# Reworking a nanobody against Ureaplasma cytidine deaminase

The surface this nanobody covers on Ureaplasma cytidine deaminase consists mainly of an N-terminal helix, which mixes charged and hydrophobic side chains, and the β-strands beside it.

Target: MKYNDIYMGLLELLKKSYSPYSNYPVAAYVDTDLGFISGVNVENGSFGLTSCAERNAIFNAIANGAKTFKTVYIITKNNGDIASPCGACRQVIFEFFKKDAKIVVFNNDGTYKEYNVEQLLPFGWDPNISL

Starting nanobody: EVQLQASGGGLVQPGGSLRLSCAASGISLPIDVMSWYRQAPGKQREVVATIRTDLETVYQDSVEGRFTISRDMAKNTVYLQMNSLKPEDTAVYFCNAIKVGVIVRRYWGQGTQVTVSS

A model of the two together, with the target as the first chain:
């Protein structure tokens, strides 16, 4: 799918966000061997229980049997400065994606920035590191 | 099986008008994003106009003010009203649909030829 189609679909997905406390909707796709899998942020009144869009998309992908994870696409309502994933979500992305995998973050107006996993979380926690 | 049926193309003189339609079948829920694309001879397929479920629209600069995209949510049908047609609008026009479920799906219709010549 081209970036324009991804962006337009993410705009529609934003409408499904549950963000009554912050009024900050976020939506995400993860590109997998099953195709694009969607997720939205789901807030809780206890903010520590809030689940971000990219995390929920990864969880949906796993529950549907995805085996390979290629790219994350995220949209926020920002205009101007482009957001990046929170630290917890960077570690969740690190678990499933290769270090050179792209993370694309769209603003609401369709401007975007690309990161890779290594840029967002250098030296992420890897329980399989040999000593 | 999802199918997109595009119709309404034809031959028209410069300055004329055409109305394209594209009906989606085999999908029971509103489609999230519907678009018209076109492909002129020797060129890549390009997006012309896009419409979402809130009826927000986006147009390619070259057609803005001349073309109007609209949709019937109940029928899963998208329309393209093309006014003030120019020879450079000559192309095969394709409809496209995106359904944003847990798995994101993209569907293409068969093309319809639009020819603008005197």
């Amino acid at each position: 799918m081209k970036y324009n189609d991804i962006y337009m679909g993410l705009l529609e997905l934003l409408k499904k966000s549950y963000s009554p406390y912050s009024n900050y909707p976020v939506a995400a796709y993860v590109d997998t061997d099953l195709g694009f899998i969607s997720g939205v942020n789901v807030e809780n009144g206890s903010f520590g229980l809030t689940s971000c869009a990219e995390r929920n998309a990864i969880f949906n992908a796993i529950a549907n049997g995805a085996k390979t994870f290629k790219t994350v696409y995220i949209i926020t309502k920002n205009n101007g400065d482009i957001a990046s994933p929170c630290g917890a979500c960077r570690q969740v992305i690190f678990e499933f994606f290769k270090k050179d995998a792209k993370i694309v973050v769209f603003n609401n107006d369709g401007t975007y920035k690309e990161y890779n996993v290594e840029q967002l979380l250098p030296f992420g926690w890897d329980p399989n590191i040999s000593l | 099986e999802v199918q997109l049926q595009a119709s309404g193309g034809g031959l028209v003189q410069p300055g004329g008008s055409l109305r394209l339609s594209c009906a989606a079948s085999g999908i029971s829920l509103p489609i999230d994003v519907m678009s018209w694309y076109r492909q002129a001879p020797g060129k890549q397929r390009e997006v012309v106009a896009t419409i979402r479920t809130d009826l927000e629209t986006v147009y390619q600069d070259s057609v803005e003010g001349r073309f109007t995209i609209s949709r019937d949510m109940a029928k899963n049908t998208v329309y393209l009203q093309m006014n003030s047609l120019k020879p450079e609008d000559t192309a095969v026009y394709f409809c496209n649909a995106i359904k944003v479920g847990v798995i994101v799906r993209r569907y293409w219709g068969q093309g319809t030829q639009v020819t603008v010549s005197s």

All structures and binding effects here are computed, not measured. Numbering runs sequentially along each chain, without an antibody scheme. Each design makes replacements in the incumbent, the best nanobody so far.

## Thr53 to Asn, Arg106 to Ile

With asparagine in place of Thr53 and isoleucine in place of Arg106, predicted affinity falls far below that of the start. Thr53 in CDR2 normally hydrogen-bonds to target Glu12 and Lys15, while Arg106 in CDR3 forms a salt bridge with target Asp5. The variant cannot be placed reliably, and neither replacement can be singled out.

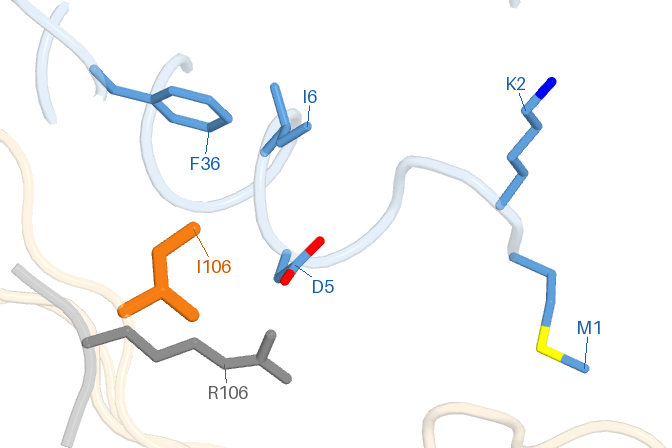
Isoleucine in place of Arg106 near target Met1 and Asp5, with the old side chain gray, the new one orange and target residues blue. The close-ups each come from a single predicted structure, whose polar contacts are dashed; only those that persist from model to model count as bonds in the text.

## Gly101 to Glu, Val104 to Ile

Glutamate in place of Gly101 plus isoleucine in place of Val104 looks like a far worse binder in the model. The incumbent's CDR3 backbone hydrogen-bonds to target Ser38 and Phe36 at these positions. Extra bulk may disturb that fit, though the new arrangement is uncertain.

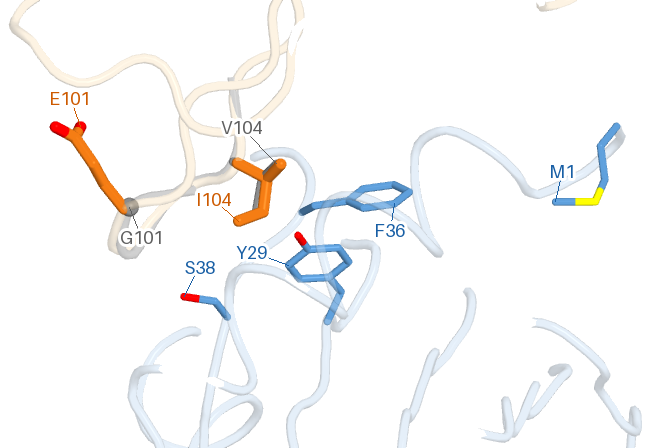
Glutamate in place of Gly101 and isoleucine in place of Val104, near target Tyr29, Phe36 and Ser38.

## Val100 to Tyr, Ile103 to Val

For tyrosine in place of Val100 and valine in place of Ile103, the predicted change in binding is a large decrease. Val100 nestles against target Gly9, Leu13 and Tyr29, and Ile103 against target Ile37. A ring may crowd the first site while valine underfills the second, but there is no dependable structure to check.

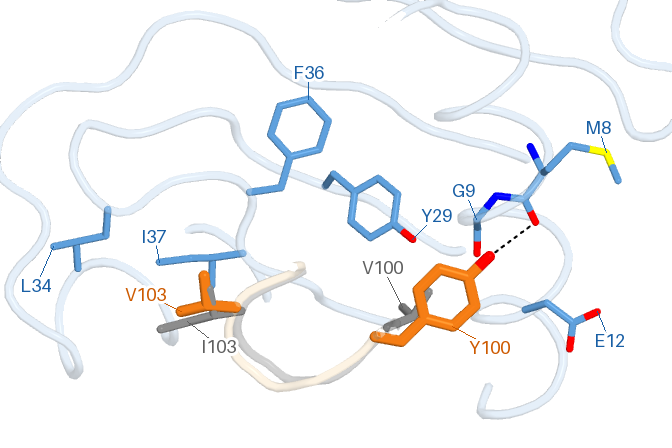
Tyrosine in place of Val100 and valine in place of Ile103, near target Gly9, Tyr29 and Ile37.

## Asp32 to Glu, Thr50 to Ser

The design with glutamate in place of Asp32 and serine in place of Thr50 is a stronger predicted binder. In CDR1, Glu32 still touches target Glu12 but avoids the close approach of negative charges. In CDR2, Ser50 only grazes target Asn4 and Met8, whereas threonine rests against Met8. Reduced repulsion is a plausible cause, though not isolated. Both replacements carry forward.

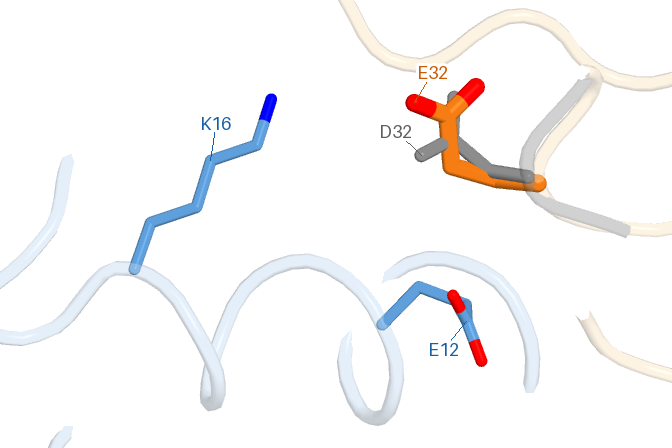
Glutamate in place of Asp32, near target Glu12 and Lys16.

## Val102 to Pro, Ile103 to Leu

With proline in place of Val102 and leucine in place of Ile103, computed affinity is far lower than the incumbent's. No trustworthy complex emerges. Val102 pairs its backbone with that of target Ser38, and proline, lacking an amide hydrogen, could break the pairing. Leucine may also fit target Ile37 differently.

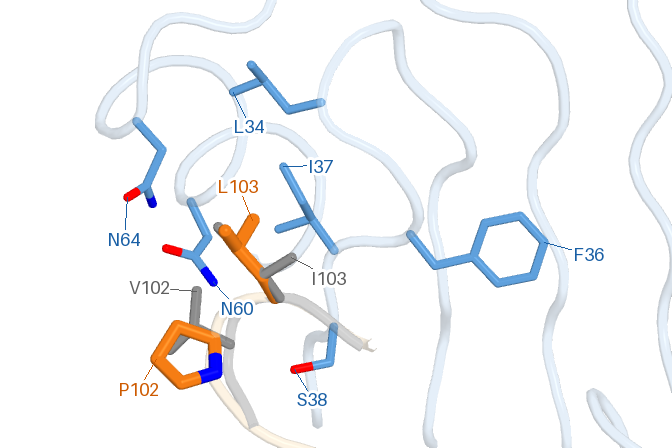
Proline in place of Val102 and leucine in place of Ile103, near target Ile37 and Ser38.

## Asp54 to Met, Val102 to Ala

Methionine in place of Asp54 with alanine in place of Val102 looks much worse for predicted binding. Methionine cannot keep the CDR2 salt bridge to target Lys15, and alanine offers less surface to target Asn60. Either could matter, as the binding geometry is unresolved.

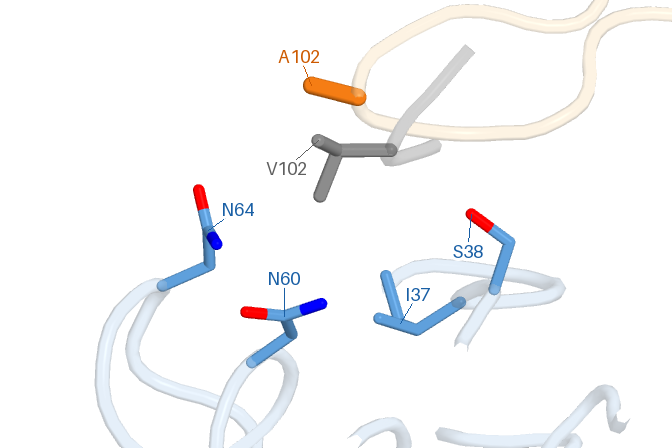
Alanine in place of Val102, laid onto the incumbent's pose near target Ser38 and Asn60.

## Val102 to Thr, Val104 to Thr

Threonine in place of both Val102 and Val104 brings a large computed decrease in binding. The valines pair with the target strand, and Val104 lies against target Tyr29 and Phe36. Threonine has nearly the same shape, so its polarity is the suspect, although the variant has no reliable placement.

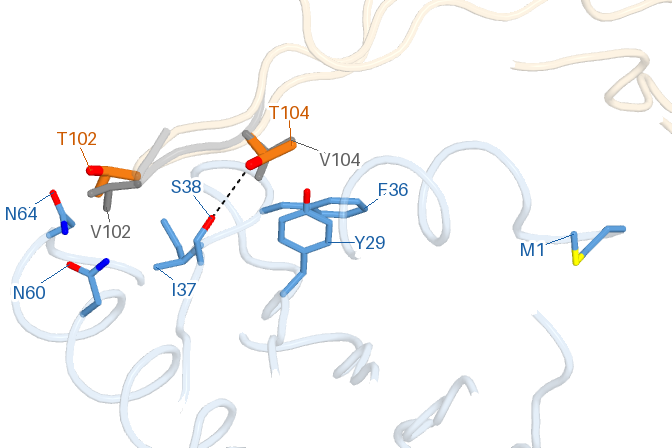
Threonine in place of Val102 and Val104, near target Tyr29, Phe36 and Ser38.

## Ile31 to Leu, Glu32 to Asn

Leucine in place of Ile31 and asparagine in place of Glu32 make a weaker predicted binder. Neither residue at position 31 consistently touches the target. Asn32 keeps contact with target Glu12, but the binder's Thr53 stops packing there, suggesting an indirect effect on CDR2.

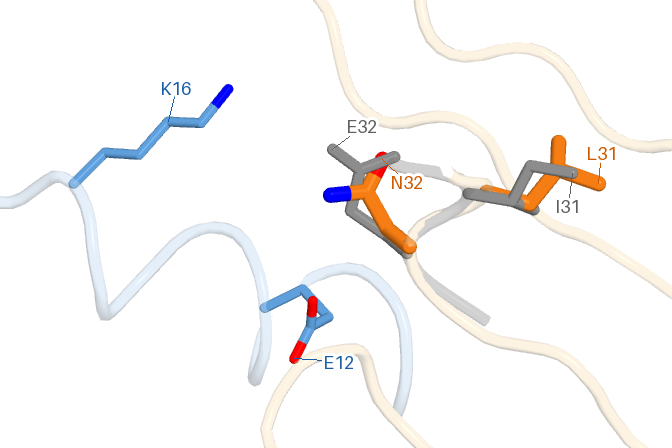
Leucine in place of Ile31 and asparagine in place of Glu32, with target Glu12 and Lys16.

## Asp54 to Leu

With leucine in place of Asp54, expected affinity is far lower. The salt bridge to target Lys15 gives way to a glancing contact. That pairing seems worth more than relief from aspartate's repulsion with target Glu12.

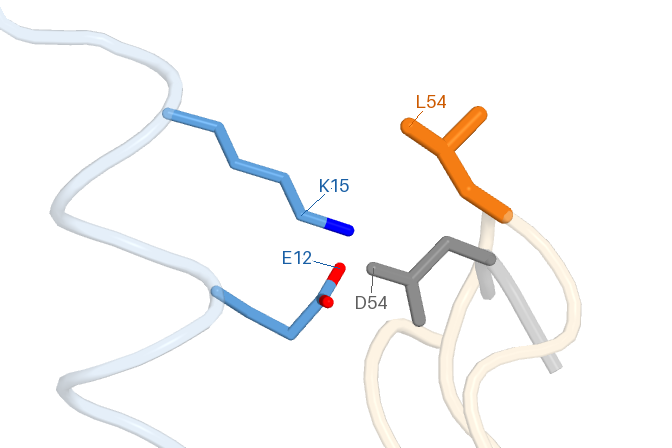
Leucine in place of Asp54, near target Glu12 and Lys15.

## Ser50 to Asp, Arg52 to Gln

Aspartate in place of Ser50 with glutamine in place of Arg52 is modelled as a far worse binder. Gln52 preserves packing against target Met8, Leu11 and Glu12 but loses the Glu12 salt bridge. Asp50 hydrogen-bonds to target Asn4 yet sits near the negative target Asp5. Poorer charge matching probably outweighs the new contacts.

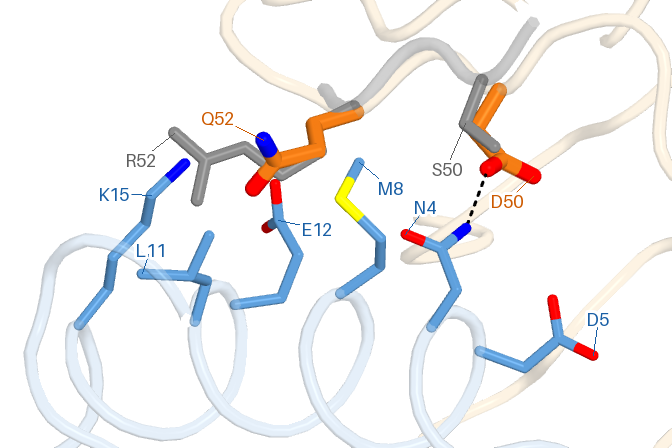
Aspartate in place of Ser50 and glutamine in place of Arg52, near target Asn4, Asp5, Met8 and Glu12.

## Arg106 to Gln

For glutamine in place of Arg106, the prediction is an increase in binding. The salt bridge to target Asp5 becomes a hydrogen bond, and the binder's Val104 gains contact with target Met1. A smaller polar side chain may let CDR3 settle better while still satisfying the aspartate. This design becomes the incumbent.

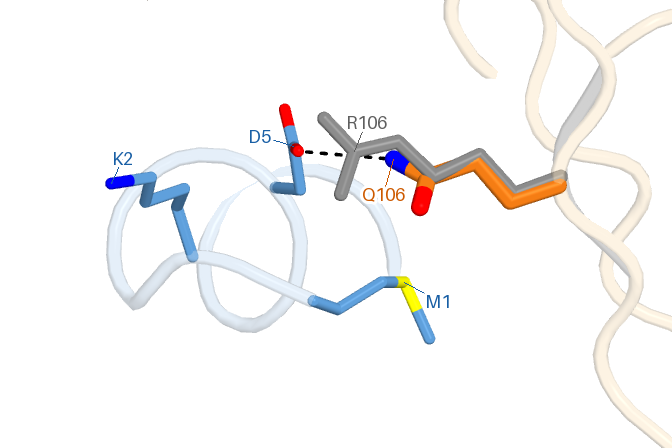
Glutamine in place of Arg106, near target Met1 and Asp5.

## Ser50 to Thr, Asp54 to Glu

Threonine in place of Ser50 and glutamate in place of Asp54 yield a stronger predicted binder. The restored Thr50 contacts target Met8 but drops the hydrogen bond serine makes to target Asn4 in the incumbent. Glu54 keeps the bridge to target Lys15 without crowding target Glu12.

The binder's Glu56 now also bridges to that lysine, although it approaches target Glu12, and some packing on target Met1, Met8 and Asn60 disappears. Better charge placement may explain the net gain, but the replacements are not separated. Both carry forward.

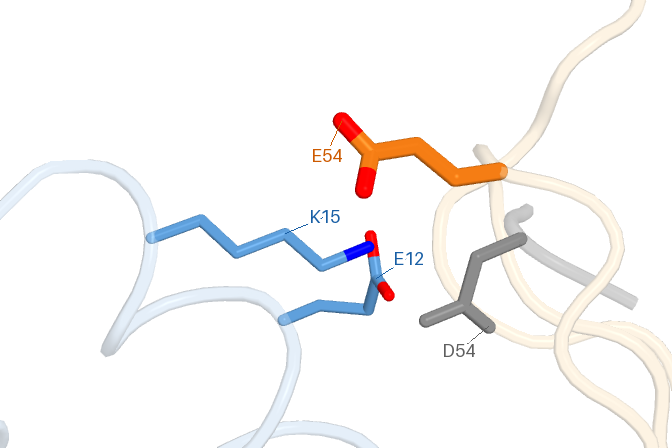
Glutamate in place of Asp54, near target Glu12 and Lys15.

## Thr53 to Ser, Ile103 to Thr

With serine in place of Thr53 and threonine in place of Ile103, modelled affinity is lower. Ser53 retains the hydrogen bonds to target Glu12 and Lys15 but loses threonine's packing. Thr103 merely brushes target Phe36 and Ile37, giving up a snug fit on the latter. Lost nonpolar contact at either site could be responsible.

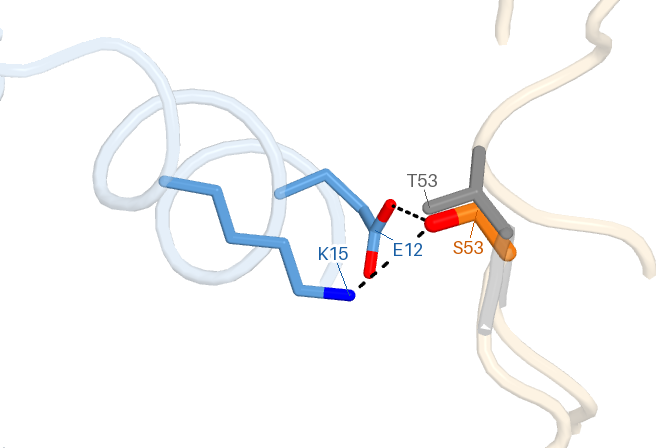
Serine in place of Thr53, near target Glu12 and Lys15.

## Val33 to Ile

Isoleucine in place of Val33 looks like a far worse binder in the prediction. Either residue at this CDR1 position rests on target Met8. Elsewhere, the binder's Gln106 loses its hydrogen bond to target Asp5, while Val102 regains target Asn60. The added bulk may shift the nanobody, but these contacts hardly explain so large a drop.

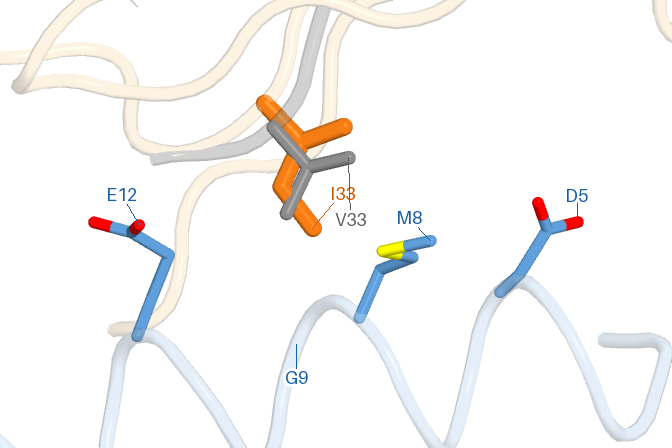
Isoleucine in place of Val33, near target Asp5 and Met8.

## Val100 to Gly

For glycine in place of Val100, computed binding decreases. Contact with target Gly9 and Leu13 vanishes, along with a backbone hydrogen bond from the binder's Val102 to target Ser38. Valine probably both fills space and steadies the loop.

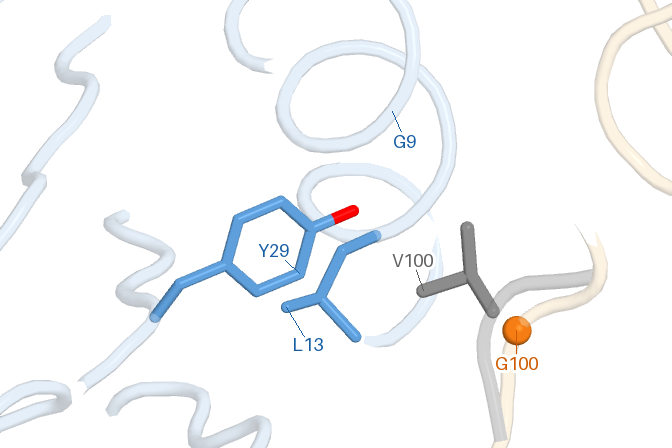
Glycine in place of Val100, near target Gly9, Leu13 and Tyr29.

## Arg52 to Lys

Lysine in place of Arg52 makes a weaker predicted binder. It touches target Glu12 but loses the salt bridge and the contact with target Leu11. The neighbouring binder residue, Thr53, gains a backbone hydrogen bond to Glu12 while losing its packing there and its bond to target Lys15. Arginine's reach and flat guanidinium group seem to matter beyond charge alone.

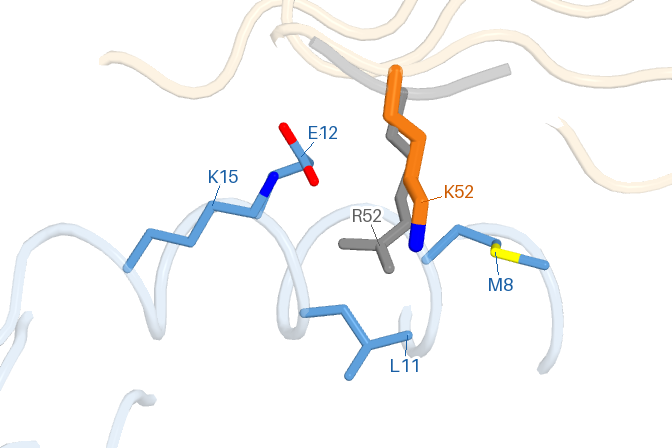
Lysine in place of Arg52, near target Leu11, Glu12 and Lys15.

## What this target wants

The best design has glutamate in place of Asp32 and Asp54, and glutamine in place of Arg106. It is predicted to bind far better than the start, with a confidently modelled interface.

Final nanobody: EVQLQASGGGLVQPGGSLRLSCAASGISLPIEVMSWYRQAPGKQREVVATIRTELETVYQDSVEGRFTISRDMAKNTVYLQMNSLKPEDTAVYFCNAIKVGVIVRQYWGQGTQVTVSS

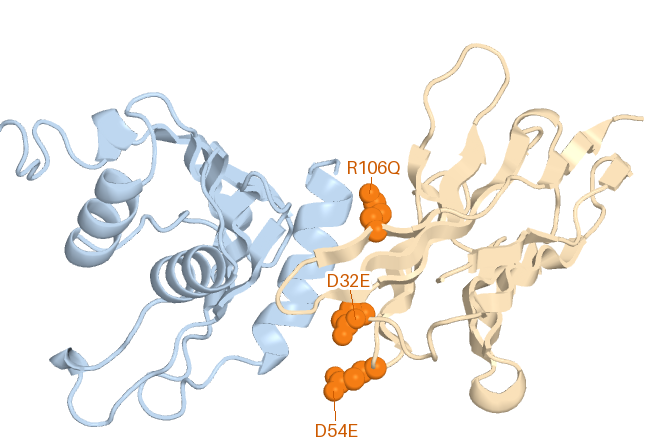
The final complex, with the target pale blue, the binder pale orange and side chains that differ from the start as orange spheres.

Along the helix, the predictions favor Arg52 and Thr53 against target Glu12, with glutamate at binder position 54 for target Lys15 and probably at 32 as well. Compact Val33 and Thr50 suit target Met8, and neutral, polar Gln106 suits target Asp5.

In CDR3, they favor Gly101 amid hydrophobic Val100, Val102, Ile103 and Val104, with the backbone paired to target Phe36 and Ser38. They argue against extra bulk at binder position 33, losing the acid at 54 or the arginine at 52, and stripping the side chain from 100. Proline, polar or bulkier residues within positions 100 to 104 also look risky, though that evidence comes from paired replacements.